Student: The target is the ribonuclease P protein component from Ilumatobacter. How does an antibody Fv grip a site that mixes both signs of charge with leucines, prolines and small hydroxyl side chains?

Target: MIQRIHGRHAFSTLSRDGRRIRRSSLWCSWCPQPSSNATRVAYSIGRACGPAVTRNRLRRRLREIVRHLDQREPLPPGLLLIGAKPTATELTFDQLRTEIEQLLRAATSTPTST

Starting Fv: VH: QVQLQESGPGLVKPSETLSLTCTVSGFSVKNYYDHWVRQAPGKGLEWLGVITDELDTHYNTPFTSRLTISVDTSKNQFSLKLSSVTAADTAVYYCARQGLFGMDHWGQGTLVTVSS VL: EIVLTQSPDFQSVTPKEKVTITCRASQSIIINVHWYQQKPDQSPKLLIKHATRLSSGIPSRFSGSGSGTDFTLTINSLEAEDAATYYCQQDYSNPETFGQGTKLEIK

Predicted structure:
């Protein structure tokens, strides 16, 4: 079940404890919460990504991708922040989906640095 | 629609290199984590290693000196090379794709026998 | 290296019974455990991901629970086709590891 992140406490938790993953146009921060029954998601799309219309379109596309992924492959309970670099506005829907999947896979599996 | 198929010699002589290729369809190898897992006859599953979408490799401890996993994006394949094999390396070898979470698609497996 | 210890190693079961298989990790792996089913002469099949999440196409009689070090796979009403070997696997820390397996046979 996908819900929104609300409140400074959740963002503070992500900043302190979140595992950060980056790809070419997107990044994420992930913090598992096994005692929760929901995945709470927020999106960080800064003004460098363009006008409000462009940023809102990108946010809607990212939200839709996450919703569809959760329907097919239920996300684990936790806090997820997805951020965009300006180049994300140039990606197709399929390219955005591929990067989201890469972020989620890396965030929720074995760390690459040990 | 997602499919993986192992290919390579079924018989390898001791001290030689075991070489397998996994040919995939329905996804691009460069976008996923790709694993090799083996199973000796009558035994459990043994994780060998993974290559990530960033081309980082991670190998199980006993294999770090003799295992190589690689990707050929132009052929949509990934490969395993295991050098200096012994009879202990006789097993069914599986390639597998990691979906978002867990290894969600596996090849049929191919038996490799190490014998003189 | 994280060791996963399954229990039992083997169980002979009757259809329609509730079956429970456990997986214990040598250290906390939070929820980074996945469960696989392997029938004779077949490839493993992903059943449960992240301790509790049913994989696509898996019957609802399968469920998973636990976090930290103790995890459970439950088959709520066993079907004859559930005779197989079941493995837990962790991807919390390299190297990734499998449990030794639990074989279920039908009486």
């Amino acid at each position: 079940m996908i819900q929104r992140i609300h409140g400074r406490h959740a963002f503070s938790t992500l900043s302190r404890d979140g595992r950060r993953i980056r790809r070419s146009s997107l990044w994420c921060s992930w913090c598992p919460q096994p005692s929760s029954n929901a995945t709470r998601v927020a999106y960080s799309i800064g003004r460098a990504c363009g006008p409000a219309v462009t940023r809102n379109r990108l946010r809607r596309r990212l939200r839709e991708i996450v919703r569809h992924l959760d329907q097919r492959e239920p996300l684990p309970p936790g806090l997820l922040l997805i951020g965009a670099k300006p180049t994300a506005t140039e990606l197709t829907f399929d390219q955005l989906r591929t990067e989201i999947e890469q972020l989620l896979r890396a965030a929720t599996s074995t760390p690459t640095s040990t | 629609q997602v499919q993986l198929q192992e290919s390579g010699p079924g018989l390898v002589k001791p001290s030689e290199t075991l070489s397998l290729t996994c040919t995939v369809s329905g996804f691009s190898v460069k976008n996923y984590y790709d694993h090799w897992v083996r199973q000796a006859p009558g035994k459990g599953l043994e994780w060998l290693g993974v290559i990530t979408d960033e081309l980082d490799t991670h190998y199980n401890t006993p294999f770090t000196s003799r295992l190589t996993i690689s990707v050929d994006t132009s052929k949509n394949q990934f490969s395993l090379k295991l050098s200096s094999v012994t009879a202990a390396d006789t097993a069914v070898y599986y390639c597998a794709r990691q979906g978002l979470f867990g290894m969600d698609h596996w090849g049929q497996g191919t038996l490799v026998t190490v014998s003189s | 290296e994280i060791v996963l210890t399954q229990s039992p190693d083997f169980q002979s079961v009757t259809p329609k019974e509730k079956v429970t298989i456990t997986c214990r990790a040598s250290q906390s792996i939070i929820i980074n455990v996945h469960w696989y089913q392997q029938k004779p002469d077949q490839s493993p099949k992903l059943l449960i991901k992240h301790a509790t999440r049913l994989s696509s196409g898996i019957p609802s009689r399968f469920s998973g629970s636990g976090s930290g070090t103790d995890f459970t796979l439950t088959i709520n009403s066993l079907e004859a086709e559930d005779a197989a070997t079941y493995y837990c696997q962790q991807d919390y820390s390299n190297p990734e590891t499998f449990g030794q397996g639990t074989k279920l046979e039908i009486k």

Tutor: Every verdict on binding comes from a prediction of the interface, so structures and outcomes alike are computed, not measured. H: and L: mark the binder's heavy and light chains, each numbered sequentially; target residues have no prefix. Each round is compared with the reference, the best design so far.

Student: L:N94, in CDR-L3, rests against T110. Any binding penalty from L:N94T?

Tutor: None predicted, and no bonus, so the reference stays. Threonine only grazes T110 and P111, apparently at little cost.

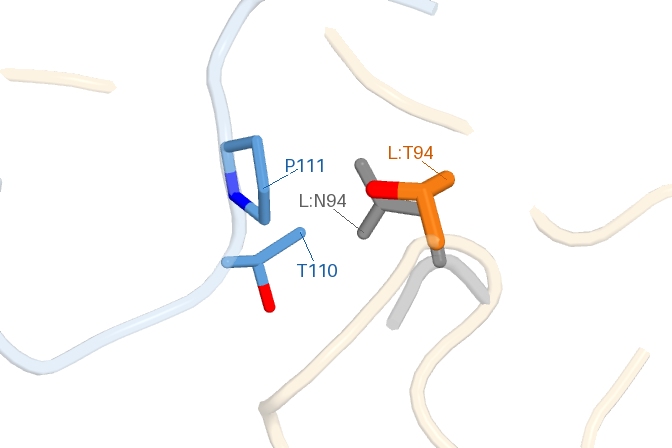
L:N94T beside T110 and P111, with the old side chain gray, the new one orange and target residues blue. Dashes in these pictures mark polar contacts in a single prediction; some don't hold up in repeat predictions, and the text doesn't count them.

Student: H:L100, in CDR-H3, nestles against L69, E73 and E101. Does H:L100H loosen the hold on the target?

Tutor: Yes, the predicted hold is far weaker, and leucine stays. No reliable bound arrangement emerges. A polar ring probably fits poorly against L69 and the glutamates' carbon stems.

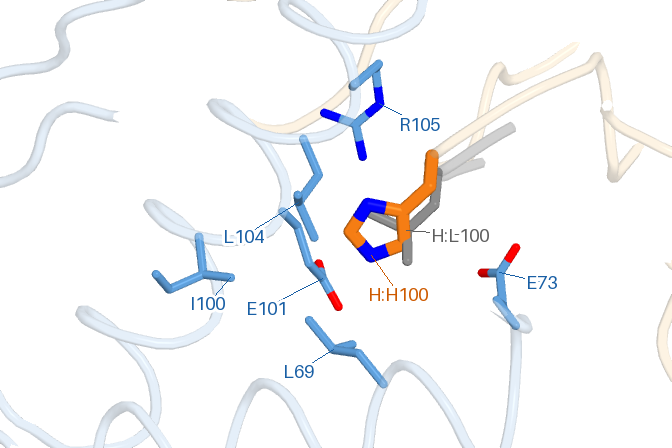
H:L100H overlaid on the reference pose, near L69, E73, E101 and L104.

Student: L:Y92, in CDR-L3, just brushes T110 and P111. Does L:Y92F retain, exceed or fall short of the reference's binding?

Tutor: It retains it in the prediction and is not adopted. Phenylalanine makes the same faint contacts, suggesting the hydroxyl is dispensable.

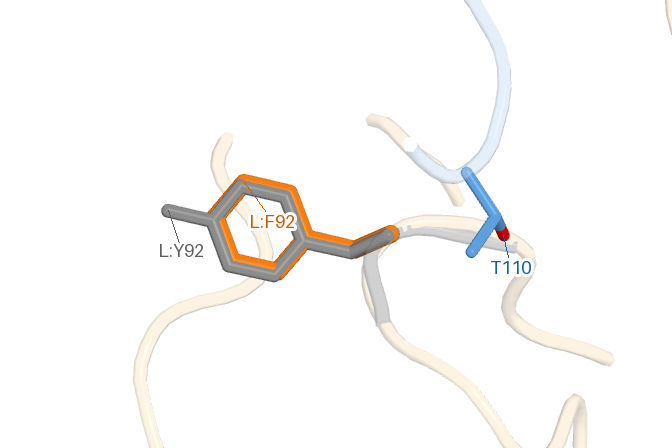
L:Y92F beside T110.

Student: L:H50, in CDR-L2, touches P76 and T108 and hydrogen-bonds to the T108 backbone. What does L:H50L do to affinity?

Tutor: It sharply reduces predicted affinity, so histidine stays. Leucine keeps only P76, and contacts with L69 and S109 disappear elsewhere. Its inability to hydrogen-bond with T108 is a likely cause.

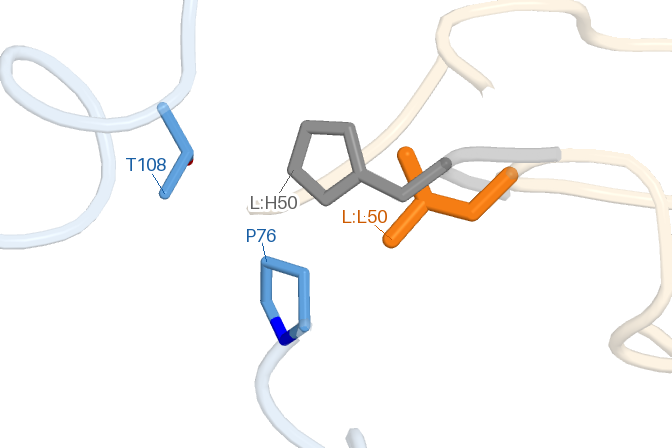
L:H50L beside P76 and T108.

Student: H:D104, in CDR-H3, lies near E73, another negative charge. Is there a penalty for H:D104K?

Tutor: No, a predicted bonus, making this the reference. Lysine has no stable target contact, so relief of repulsion probably helps. Elsewhere, H:L100's backbone bonds to E73, L:I31 reaches P77 and L:R53 bonds to the N37 backbone, while H:Q98 leaves R105 and H:L100 leaves L69.

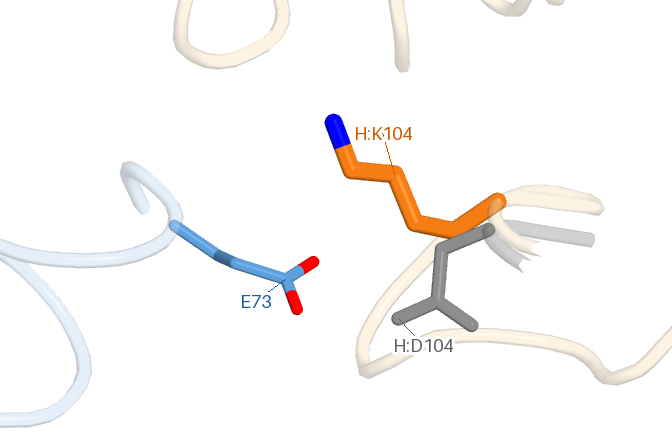
H:D104K beside E73.

Student: L:E96, in CDR-L3, skims T110. Does L:E96N weaken the hold?

Tutor: No, the modelled hold is about the same, and glutamate stays. Asparagine hydrogen-bonds to T110, perhaps merely replacing a bond to water.

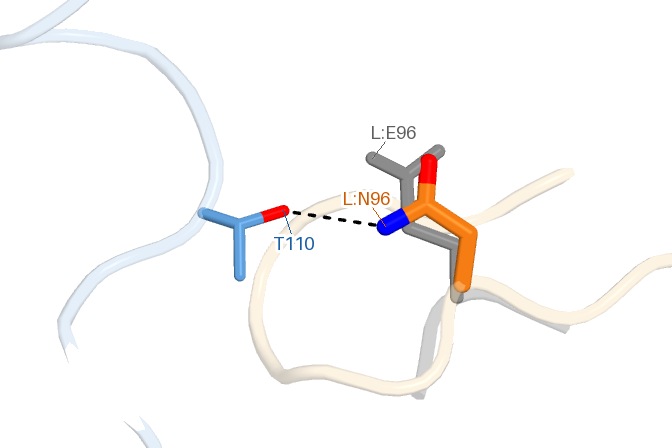
L:E96N beside T110.

Student: Back to L:Y92, which hardly reaches T110 and P111. Does L:Y92I match, beat or trail the reference?

Tutor: It trails in predicted binding and is dropped. The local contacts remain faint and H:L100 regains L69, so the contacts don't explain the loss. Since phenylalanine is tolerated, an aromatic ring may support the loop.

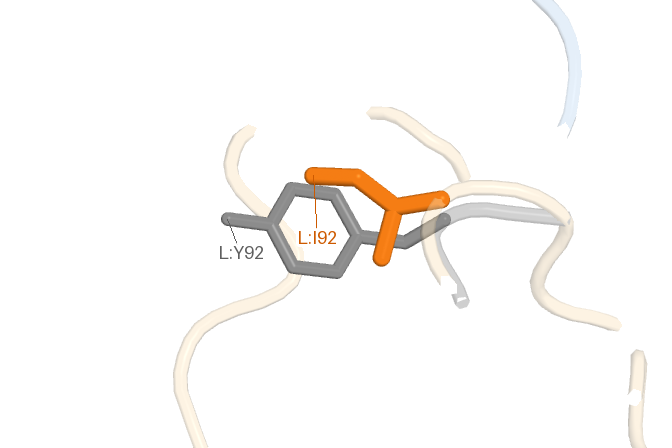
L:Y92I, with no target residue close enough to draw.

Student: H:H58, in CDR-H2, leans on T112. How does H:H58Y affect affinity?

Tutor: It leaves computed affinity essentially alone, so the reference stands. Tyrosine also meets T112; either ring seems adequate.

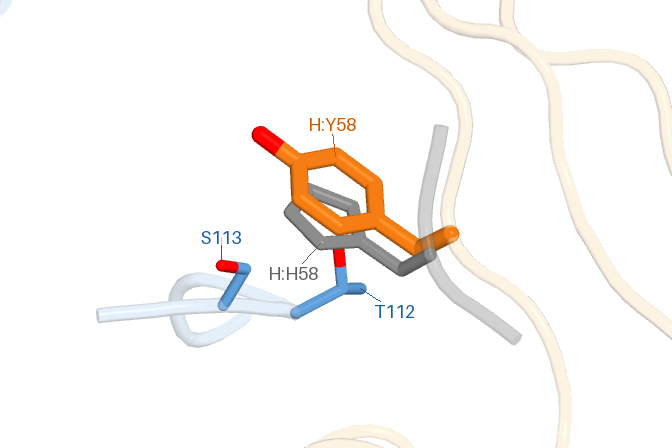
H:H58Y beside T112 and S113.

Student: H:L100 now touches E73, E101 and L104, with its backbone bonded to E73. Any penalty from H:L100R?

Tutor: Yes, a large predicted one, and it is discarded. The complex has no dependable pose. A long, charged side chain presumably suits this partly greasy spot badly, despite the nearby glutamates.

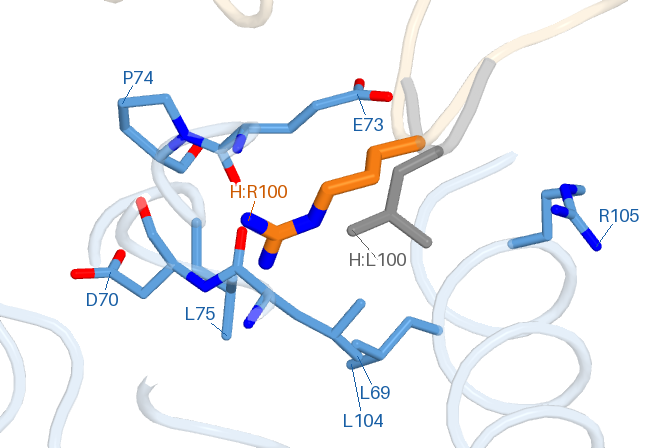
H:L100R overlaid on the reference pose, near L69, E73, L75 and L104.

Student: Does L:N94D, at the asparagine lying against T110, reduce the hold?

Tutor: Yes, the expected hold is reduced, so asparagine stays. Aspartate scarcely meets T110, although L:D91 gains contact with S109. Threonine loosens the same contact harmlessly, so the added charge may be responsible.

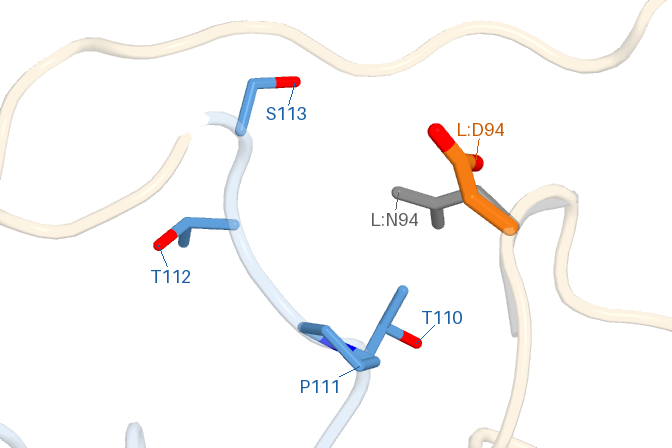
L:N94D beside T110, P111, T112 and S113.

Student: H:L100W puts tryptophan where leucine meets E73, E101 and L104. Does it retain, exceed or fall short of the reference's binding?

Tutor: It falls far short in the prediction and is rejected. Again no trustworthy pose appears. Together with histidine and arginine, this suggests the position needs something both nonpolar and modest in size.

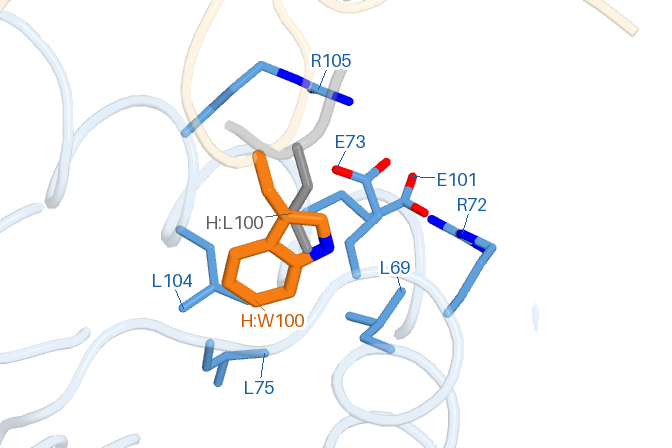
H:L100W overlaid on the reference pose, near L69, E73, E101 and L104.

Student: In CDR-L3, L:D91 uses its backbone to hydrogen-bond with T110, which L:E96 only brushes. What do L:D91S and L:E96L together do to affinity?

Tutor: They reduce predicted affinity, and the pair is dropped. Leucine settles against T110, but serine lacks the backbone bonds and merely skims T108 through T110. L:N32 also loses its bond to the T108 backbone. Lost hydrogen bonding may outweigh the packing, though neither mutation can be blamed alone.

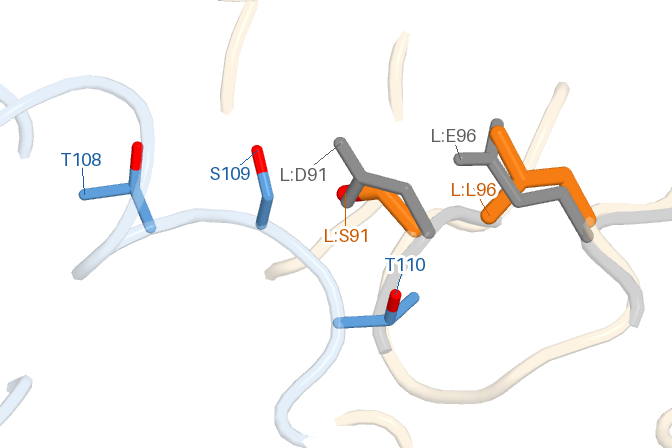
L:D91S and L:E96L beside T108, S109 and T110.

Student: H:Q98, in CDR-H3, hydrogen-bonds to S109. Does H:Q98E carry a penalty?

Tutor: Neither penalty nor bonus is predicted, so glutamine stays. Glutamate lies against R105 instead. Among other shifts, H:K104 forms a salt bridge with E73 while H:L100 loses its bond there; the changes may cancel.

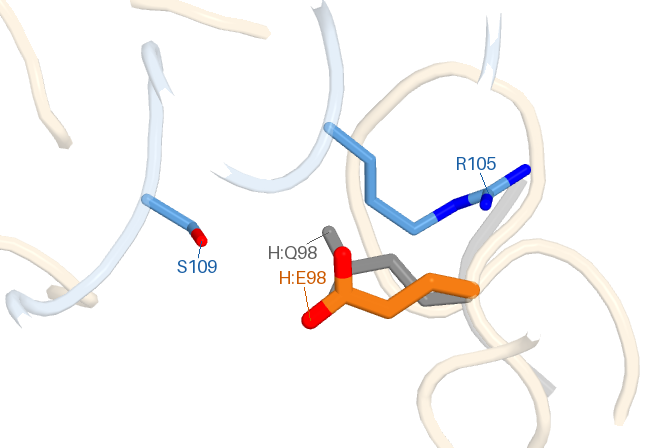
H:Q98E beside R105 and S109.

Student: H:E54, in CDR-H2, packs against R23 and forms a salt bridge with it, while L:D91 bonds to T110. Do H:E54R and L:D91S together loosen the hold?

Tutor: No, the predicted hold becomes firmer, and both enter the reference. Serine keeps the backbone-to-backbone bond with T110, while arginine puts like charge near R23, which hardly explains a gain. Elsewhere, H:Y33 meets S109, H:H58 bonds to the T112 backbone and H:L100 regains L69, though L:N32 loses its T108 bond. That resettling may help, but the credit cannot be assigned to either mutation.

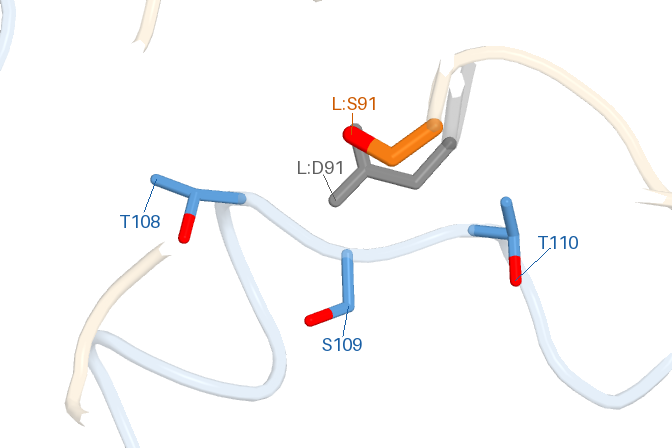
L:D91S beside T108, S109 and T110.

Student: With H:R54 near R23 and L:S91 bonded to T110, does H:R54K plus L:S91H match, beat or trail the reference?

Tutor: It roughly matches in computed binding and is not carried forward. Lysine touches R23, still like-charged, and histidine trades the T110 bond for one to the T108 backbone, plausibly an even exchange.

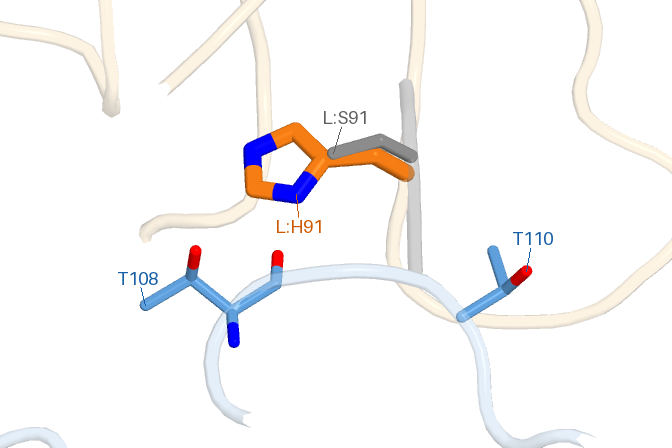
L:S91H beside T108 and T110.

Student: L:I30, in CDR-L1, covers P32 and P34. L:N94 now touches T110 and hydrogen-bonds to it and the P111 backbone. How do L:I30N and L:N94S together affect affinity?

Tutor: They lower modelled affinity, so neither is kept. Asparagine keeps only P32, serine barely reaches T110, and H:H58 loses its T112 bond. Reduced proline packing or lost hydrogen bonds could be responsible.

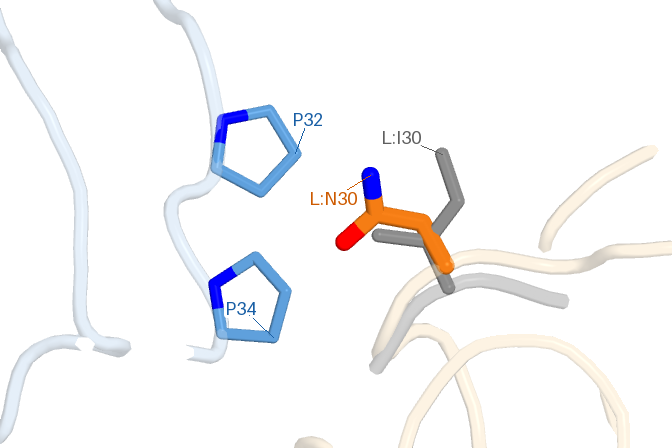
L:I30N beside P32 and P34.

Student: The framework residue L:K49 forms a salt bridge with E73. Any penalty from L:K49H?

Tutor: None; it is a predicted bonus and becomes the reference. Histidine lies against E73 and P76 and hydrogen-bonds to the P74 backbone. L:H50 gains a bond to the T108 backbone, L:R53 to T39 and L:S55 to E73, while H:L100 releases E73. A compact polar ring seems to suit this proline-rich loop better than a flexible charge.

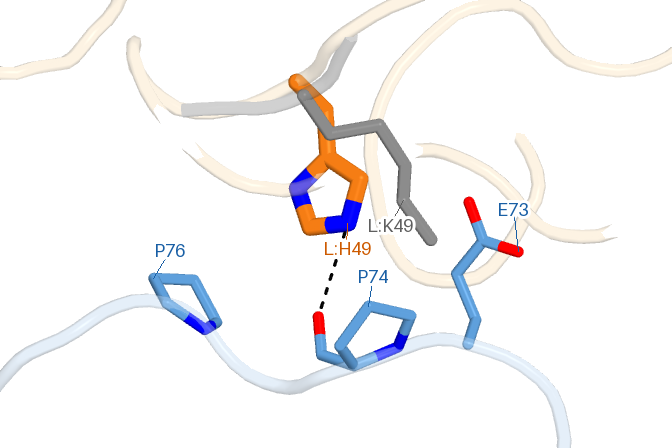
L:K49H beside E73, P74 and P76.

Student: Which design is best overall?

Tutor: The one carrying H:E54R, H:D104K, L:K49H and L:D91S. Its predicted binding is far better than the starting design's, and its interface is modelled with confidence.

Its sequence: VH: QVQLQESGPGLVKPSETLSLTCTVSGFSVKNYYDHWVRQAPGKGLEWLGVITDRLDTHYNTPFTSRLTISVDTSKNQFSLKLSSVTAADTAVYYCARQGLFGMKHWGQGTLVTVSS VL: EIVLTQSPDFQSVTPKEKVTITCRASQSIIINVHWYQQKPDQSPKLLIHHATRLSSGIPSRFSGSGSGTDFTLTINSLEAEDAATYYCQQSYSNPETFGQGTKLEIK

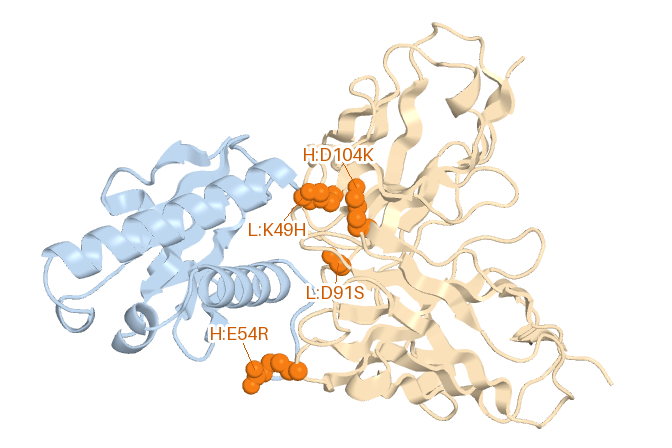
The final complex, with the target pale blue, the binder pale orange and side chains that differ from the start as orange spheres.

Student: What does this target want from a binder?

Tutor: The predictions favor hydrophobic packing from CDR-H3: leucine at H:100 against L69 and E101, with H:F101 against L75, P76 and T108. H:Y32 and H:Y33 meet R105, and L:I30 and L:I31 cover P32 and P34, though of these positions only H:100 is tested alone.

Along the E73 to P77 loop, they favor side chains that both pack and hydrogen-bond to backbone: histidine at L:49, and histidine at L:50, which reaches T108, alongside the unmutated L:R53. In CDR-L3, the L:91 backbone bonds to T110, and the preferences are an aromatic ring at L:92 and neutral asparagine or threonine at L:94.

They disfavor an acid at H:104 near E73, aspartate at L:94, leucine at L:50, and polar, charged or oversized replacements at H:100. Salt bridges alone are a poor guide here, since predicted binding improves in rounds that give them up at R23 and E73.